Scientist: The target is the bacterial type I-MYXAN CRISPR-associated protein Cas6/Cmx6.

Target sequence: MPRDLRDPIGSQTIDCAFPVQGETIPVDHGYPLYAALSAVPGVGPWLHDAADVAILSIRGRYVRPGRLQLNERSRLRLRLSAVDLPRTLLLTGKTIDIDGQPVTIGVPQTLLPRPAVALYAHVVTTRNGEDAQRFDAEIGRQLDAIEVTGKPTRGKRRVLRIKDKTVVGHSLLISELSADDSLRLQSLGLGGRRKMGCGVFVPWRG

Starting minibinder: SDEEQRRLTLGLFKIFLNFIDKNKLSKKEKREKIKGMQLYLEEMGKYLSDEDYVKRMFILRKRRAAI

Predicted starting complex, target first:
């Protein structure tokens, strides 16, 4: 029997991954990227109000302190409900300004999240996140609230610039996940600032 | 799998048509979104049969012409 994704697809979480072209961006680009996308007419108002959109950090080659070089594998990757895909399609061909650097957005591919026994976020921010014990307790509470069972392992402390504030978080591994819980965690994330690359989980690569 | 990508792409096309038909969009907005969808289908066309691809591109052409 063919699987019919059309019936449940509207609520399906997908990733929409756009190639990007440009020179360098800051390593800490979560806020400038969100600000740049918010400035795009036709996208900004939706992005500002959306409750379930995440923006993954752009990957690149570390070429000097604080800077990433964009390359052919660099992607602007949005995580969103499938019903919102039409809102993103006008991004193709746009040039956005990430902290003074022009970046041109290409044609996207769409991806389904894949189940994994372990998921990783490079940074998760919580209230009282500077206190490691309070961070761990808050992660436990949030996992319970989203009905995900897994084993958290707190990683390195991370410092981010969000507008004019310094925000502290930690990298975070969640392991021992069931397939359903791994998909749920990818859809919902943990902590705040998911539009700035925080609390967005991807399969752990070891 | 390739079959999962095919089904996703076809489902997203249906979602796109519903979006265009159900939302009040200016002529400019419709043109931009239809162009974006054409480019997306060209990128994802490797997962579609020629028949599925050609049919959907024809539908988009008609919608653009009707603006």
């Amino acid at each position: 029997m063919p699987r019919d994704l059309r019936d449940p697809i509207g609520s399906q979480t997908i990733d929409c991954a756009f190639p990007v072209q440009g020179e360098t961006i800051p390593v800490d680009h979560g806020y400038p990227l969100y600000a740049a996308l918010s400035a795009v007419p036709g996208v900004g108002p939706w992005l500002h109000d959306a409750a379930d959109v995440a923006i993954l950090s752009i990957r690149g080659r570390y070429v000097r302190p604080g800077r990433l070089q964009l390359n052919e594998r660099s992607r602007l990757r949005l995580r969103l409900s499938a019903v919102d895909l039409p809102r993103t399609l006008l991004l193709t061909g746009k040039t956005i300004d990430i902290d003074g650097q022009p970046v041109t957005i290409g044609v996207p591919q769409t991806l389904l999240p894949r189940p994994a026994v372990a998921l990783y976020a490079h940074v998760v921010t919580t209230r009282n996140g500077e206190d490691a014990q309070r961070f761990d307790a808050e992660i436990g509470r949030q996992l319970d609230a989203i009905e995900v069972t897994g084993k958290p392992t707190r990683g390195k402390r991370r410092v981010l610039r969000i507008k004019d504030k310094t925000v502290v978080g930690h990298s975070l591994l969640i392991s021992e996940l069931s397939a359903d819980d791994s998909l749920r965690l990818q859809s919902l994330g943990l902590g705040g600032r998911r539009k700035m690359g925080c609390g967005v989980f991807v399969p752990w690569r070891g | 799998s390739d079959e999962e990508q095919r089904r996703l792409t076809l489902g997203l096309f249906k979602i796109f048509l519903n979006f265009i038909d159900k939302n009040k969009l200016s002529k400019k907005e419709k043109r931009e979104k239809i162009k974006g969808m054409q480019l997306y289908l060209e990128e994802m066309g490797k997962y579609l049969s020629d028949e599925d691809y050609v049919k959907r591109m024809f539908i988009l052409r008609k919608r653009r012409a009707a603006i």

Colleague: Every structure and every effect on binding we discuss is a computed prediction, not a measurement.

Scientist: The first round makes S1K/F16L in the binder. What happens?

Colleague: The result is a large predicted loss. Binder position 1 only grazes target R114 with either side chain. In helix 1, F16 lies against target P86 and L89. Leucine keeps these and adds L85, but binder M37 loses touch with L89. The aromatic ring may fill this nonpolar patch better, though the two substitutions can't be separated.

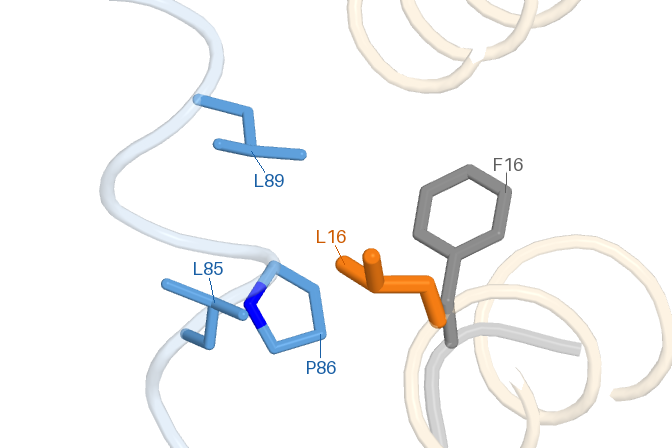
F16L beside target L85, P86 and L89, with the old side chain gray, the new one orange and target residues blue. Throughout, dashed lines are the polar contacts of just the one model drawn; the text counts only contacts that most of the models share.

Scientist: What about K14L/I15K, both in helix 1?

Colleague: That pair is strongly disfavored by the calculation, which finds no reliable binding arrangement. Binder K14 has no lasting target contact, whereas I15 nestles among target I9, A82, V83 and P86. Putting a charge into that hydrophobic pocket is the likelier cause.

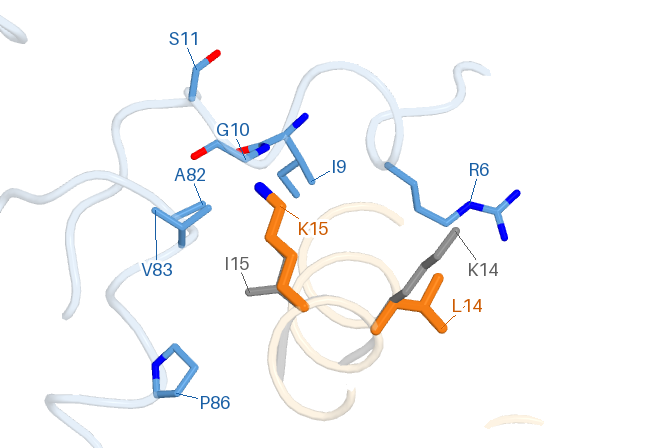
K14L/I15K overlaid on the earlier design's pose, near target I9, A82, V83 and P86.

Scientist: And L39V/Y40H, in helix 2?

Colleague: By the model, it is far less likely to bind, and its placement is uncertain. Binder L39 originally rests on target V107, while Y40 covers P108 and T110 and hydrogen-bonds to T110. Histidine is shorter and more polar, so it may be unable to do both of tyrosine's jobs. Valine, which suits helices poorly, could also contribute.

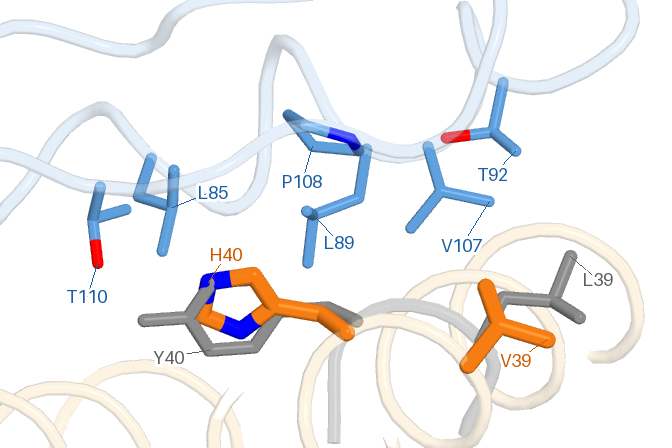
L39V/Y40H with target V107, P108 and T110.

Scientist: How does L12E/E32D fare?

Colleague: The predicted effect is strongly negative, with no dependable pose. Binder L12, on helix 1, sits among target I14, A82, L85 and T110, while E32, on helix 2, merely brushes K94. I suspect the glutamate, since burying a carboxylate among mostly nonpolar groups strips away its water with little in return.

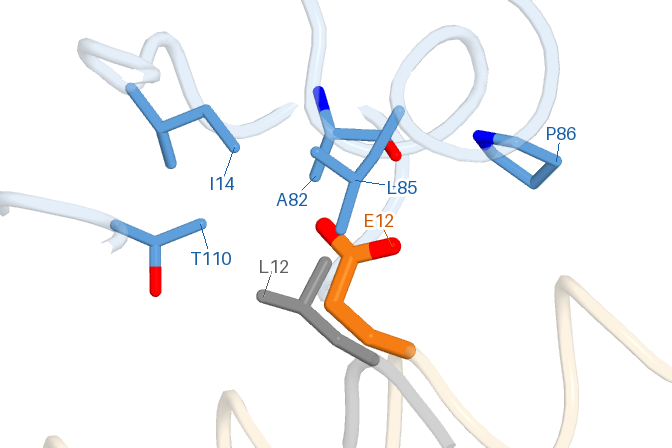
L12E among target I14, A82, L85 and T110.

Scientist: Next is Y40L/E43V.

Colleague: The modelled interaction gets much weaker, and the binder has no clear position. Like Y40, binder E43 combines packing with a hydrogen bond: it leans on target V107 and Q109 and bonds to Q109. Neither leucine nor valine has a polar group to replace these bonds, which may explain the result.

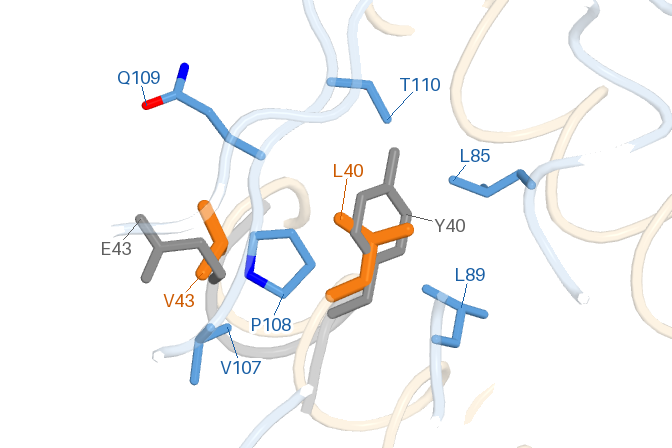
Y40L/E43V with target V107, P108, Q109 and T110.

Scientist: What does E32Q/M37V do?

Colleague: It brings a large predicted loss, again without a trustworthy pose. Binder M37 extends from helix 2 to target L89, and a short, branched valine may not span that gap. Glutamine also removes the negative charge near target K94, so either substitution could matter.

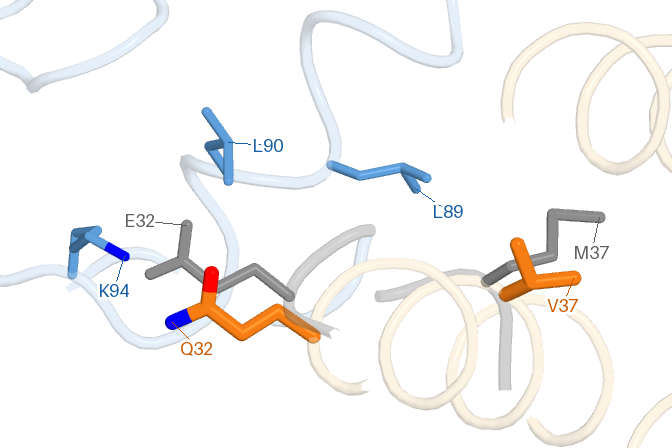
E32Q/M37V near target L89, L90 and K94.

Scientist: And L8A/E43K?

Colleague: The calculation strongly disfavors it and cannot place the binder with confidence. Binder L8, in helix 1, fits against target I9, T110 and L112, and alanine would give up most of that surface. Lysine reverses the charge of binder E43 and cannot accept a hydrogen bond from target Q109. Both are plausible causes.

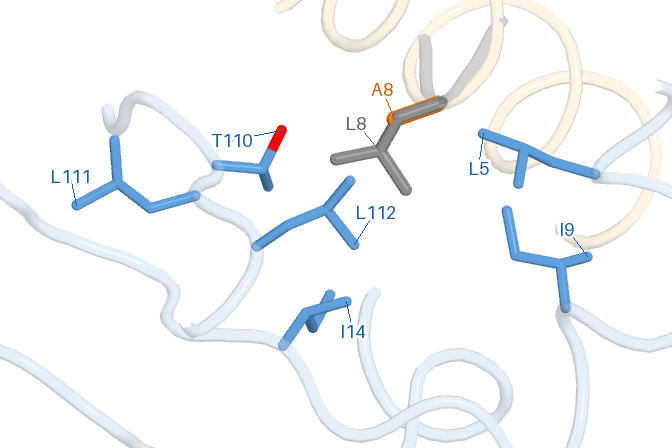
L8A overlaid on the earlier design's pose, near target I9, T110 and L112.

Scientist: Suppose helix 2 takes two tyrosines, L39Y/E43Y?

Colleague: The predicted effect is negative, though more moderate. Binder Y39 keeps target V107 and also reaches T92. Y43 still touches target Q109, but lacks glutamate's hydrogen bond to it and the contact with V107. The extra aromatic surface apparently doesn't make up for that. The starting sequence is still the best design so far.

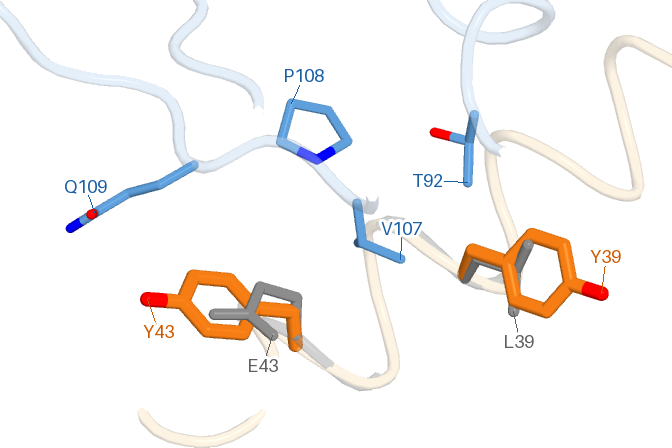
L39Y/E43Y with target T92, V107 and Q109.

Scientist: What comes of Q5S/K33W?

Colleague: The modelled interaction is essentially unchanged, so neither is kept. Binder Q5 only skims target T110 and L111, and serine makes no lasting contact. In helix 2, K33 hydrogen-bonds to the backbone of target P86. Tryptophan preserves that bond and lies against P86 and L90, while binder E32 gains contact with L90 and a salt bridge to K94. These additions bring no net predicted benefit.

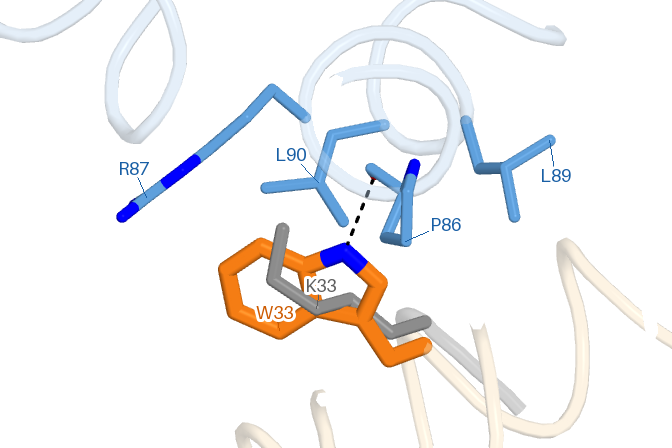
K33W beside target P86 and L90.

Scientist: How about N18D/V54A?

Colleague: That is a predicted gain, and it becomes the best design so far. Binder positions 18, in helix 1, and 54, in helix 3, have no sustained contact with the target before or after. Binder L8 newly touches target I14, which might reflect a small adjustment of the helices, but the contacts don't really explain the gain.

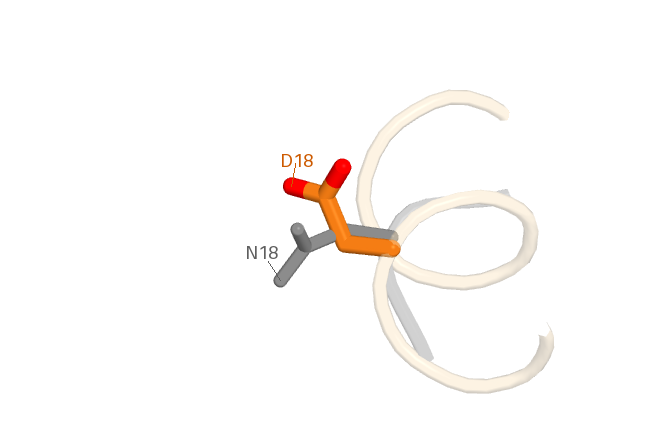
N18D, with no target residue near enough to be drawn.

Scientist: Building on that, what does E4K/F16K give?

Colleague: A design far less likely to bind, by the model, with no settled pose. Binder E4, in helix 1, forms a salt bridge with target R114 in the starting design, but only grazes L112 in the best design so far. Lysine at 16 would bring a charge against nonpolar target P86 and L89, which seems the greater problem. Both rounds that replace F16 fare badly, though each includes another substitution.

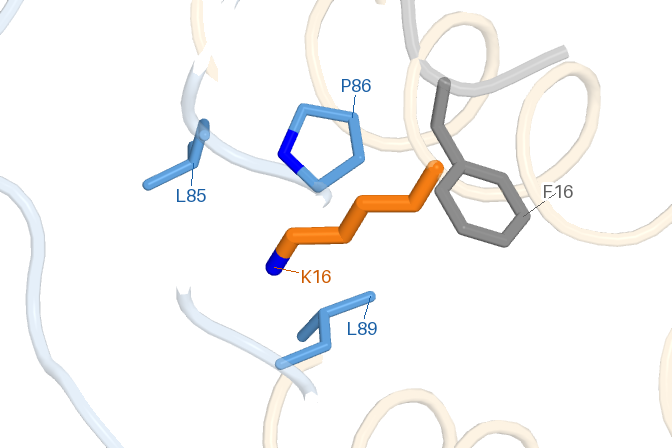
F16K beside target L85, P86 and L89.

Scientist: And L12F/M44S?

Colleague: The modelled interaction weakens sharply. Binder F12 keeps target L85 and T110 but trades I14 and A82 for L89, and the whole binder shifts. The start of helix 1 gains contacts at target L111 and L112, while binder I15 leaves A82 and V83 and F16 leaves P86. The ring may be too bulky for leucine's site. In helix 2, serine also gives up M44's contact with target Q109.

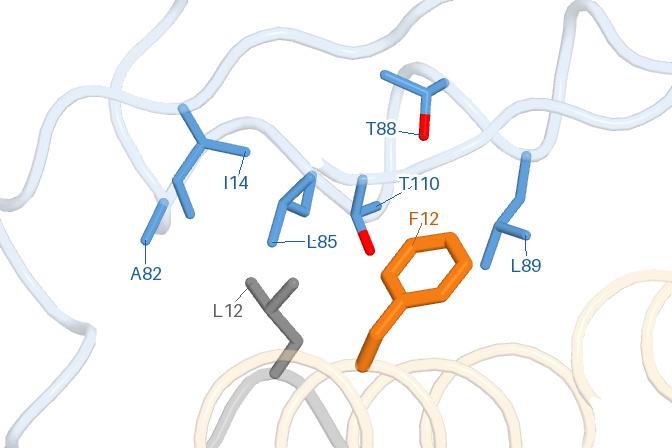
L12F among target I14, A82, L85, L89 and T110.

Scientist: What about L12K/K33L?

Colleague: It is heavily disfavored by the calculation. Binder K12 abandons leucine's contacts for target L89, the pose moves, and binder I15 again loses A82 and V83. L33 exchanges the hydrogen bond to target P86 for contact with L90, and binder E32 pairs with K94. Since acidic, aromatic and basic replacements for L12 all accompany large predicted losses, I infer that the site needs both leucine's shape and its nonpolar character.

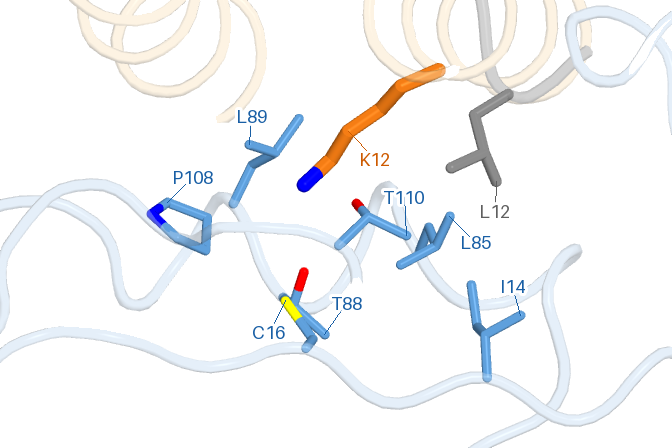
L12K with target I14, L85, L89 and T110.

Scientist: Then K33D/L39F?

Colleague: The predicted effect is about neutral, and the pair isn't carried forward. Binder D33 gives up the bond to target P86 and touches L90, while F39 rests on V107 as leucine does. Binder L8 loses target I14, and the salt bridge from binder E32 to target K94 appears again. K33's hydrogen bond looks dispensable, or at least easy to offset.

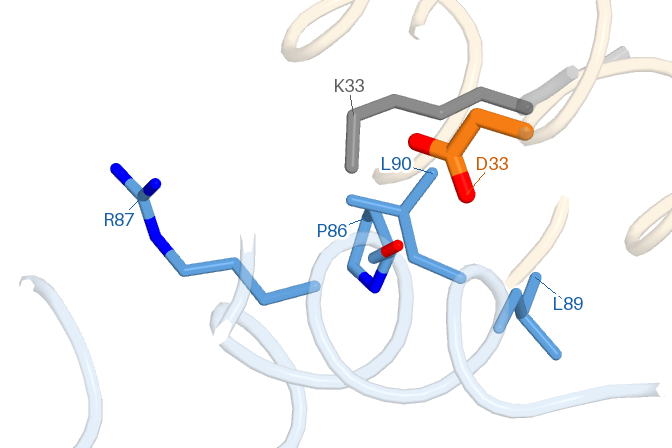
K33D near target P86 and L90.

Scientist: How does N23E/K33V do?

Colleague: It is favored by the calculation and becomes the best design so far. In the loop after helix 1, binder N23 hardly reaches target R87, whereas the longer, negative glutamate forms a salt bridge with it. V33 swaps the P86 hydrogen bond for nonpolar contact with target L90, and binder E32 pairs with K94. Binder F16 and Y40 both gain target L85, although L12 loses I14 and Y40 loses P108.

The L90 contact and K94 bridge arise with every replacement of K33, including those with no predicted gain. That points toward E23 as a contributor, but no round tests it alone.

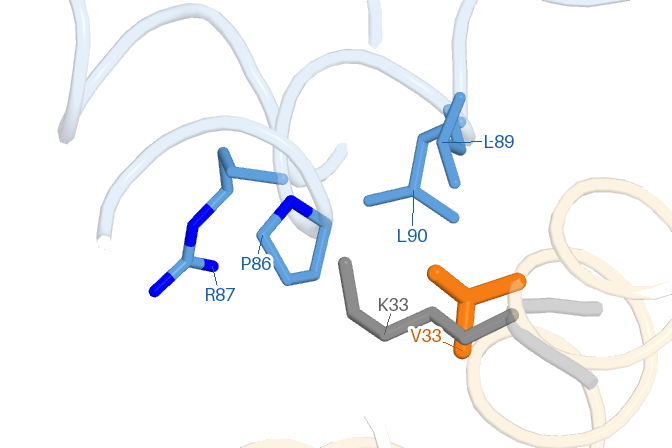
K33V with target P86, R87, L89 and L90.

Scientist: From that design, what does E29R/L39A change?

Colleague: It is neither a predicted gain nor a loss, so it isn't kept. Binder E29, in helix 2, only skirts target P41, G42 and L90, while arginine settles against G42 and L90. A39 still touches target V107. Binder L12 and Y40 recover target I14 and P108, respectively, but F16 loses L85 and Y40 loses L85 and L89. With both alanine and phenylalanine tolerated, size seems to matter little at 39.

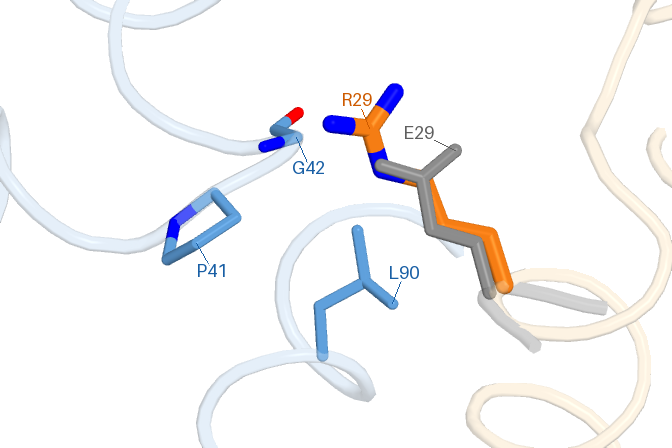
E29R near target P41, G42 and L90.

Scientist: And F19I/E29L?

Colleague: The model makes this one less likely to bind. Binder F19, in helix 1, lies across target P86 and R87, but isoleucine only brushes V83 and P86. Nearby, binder I15 loses target A82 and P86 while picking up G10. Binder L29 does reach target P41. A flat ring suits both proline and the side of an arginine, so its removal is the likelier cause.

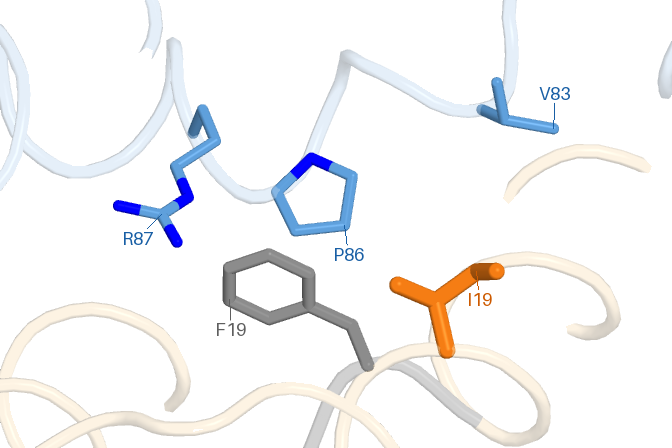
F19I beside target V83, P86 and R87.

Scientist: What happens with Y40L/M44Y?

Colleague: The predicted effect is strongly negative. Binder Y40 lies against target L85, L89 and T110 and hydrogen-bonds to T110, whereas leucine makes only glancing contact with L89, V107 and P108. Y44 touches target Q109 as methionine does. Helix 1 also loses contacts with target I14, A82 and L85. Every round replacing Y40 gives a large predicted loss, suggesting that its reach and hydroxyl matter, though it is never changed alone.

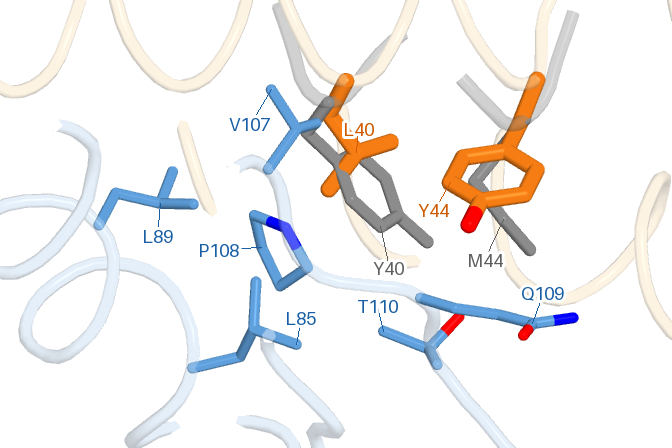
Y40L/M44Y with target L85, L89, Q109 and T110.

Scientist: Which design is best overall?

Colleague: The one carrying N18D/N23E/K33V/V54A. Its modelled interaction is much stronger than the starting design's, and the interface is predicted with confidence.

Final sequence: SDEEQRRLTLGLFKIFLDFIDKEKLSKKEKREVIKGMQLYLEEMGKYLSDEDYAKRMFILRKRRAAI

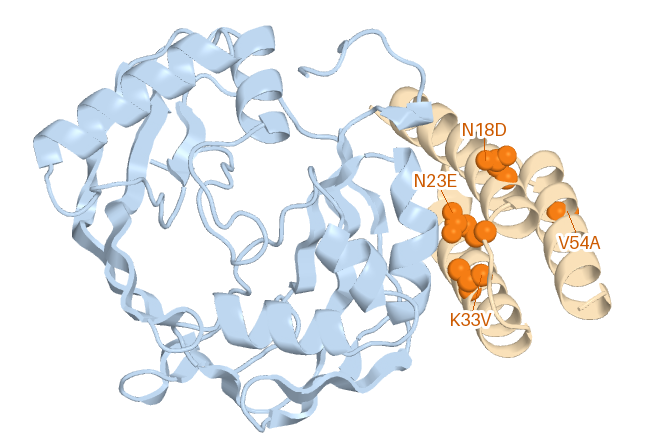
The final complex, with the target pale blue, the binder pale orange and side chains that differ from the start as orange spheres.

Scientist: So what does this target want from a binder?

Colleague: The predictions favor a well-fitted nonpolar face on helix 1: binder L8 against target I14 and L112, L12 against A82 and L85, and I15 against A82, V83 and P86. Aromatic rings at binder 16 and 19 cover the target's stretch from L85 to L89.

On helix 2, they favor binder M37 reaching target L89, Y40 packing against L85 and L89 and hydrogen-bonding to T110, and E43 hydrogen-bonding to Q109, with M44 alongside. At the edge, the preferred design has binder E23 and E32 pairing with target R87 and K94, and V33 against L90. Binder positions 29, 33 and 39 appear fairly tolerant.

The predictions argue against charges at binder 12, 15 or 16, extra bulk at 12, smaller side chains at 8, 19 or 37, and losing the hydrogen bonds at 40 and 43. Because the substitutions come in pairs, each preference for a single position remains an inference.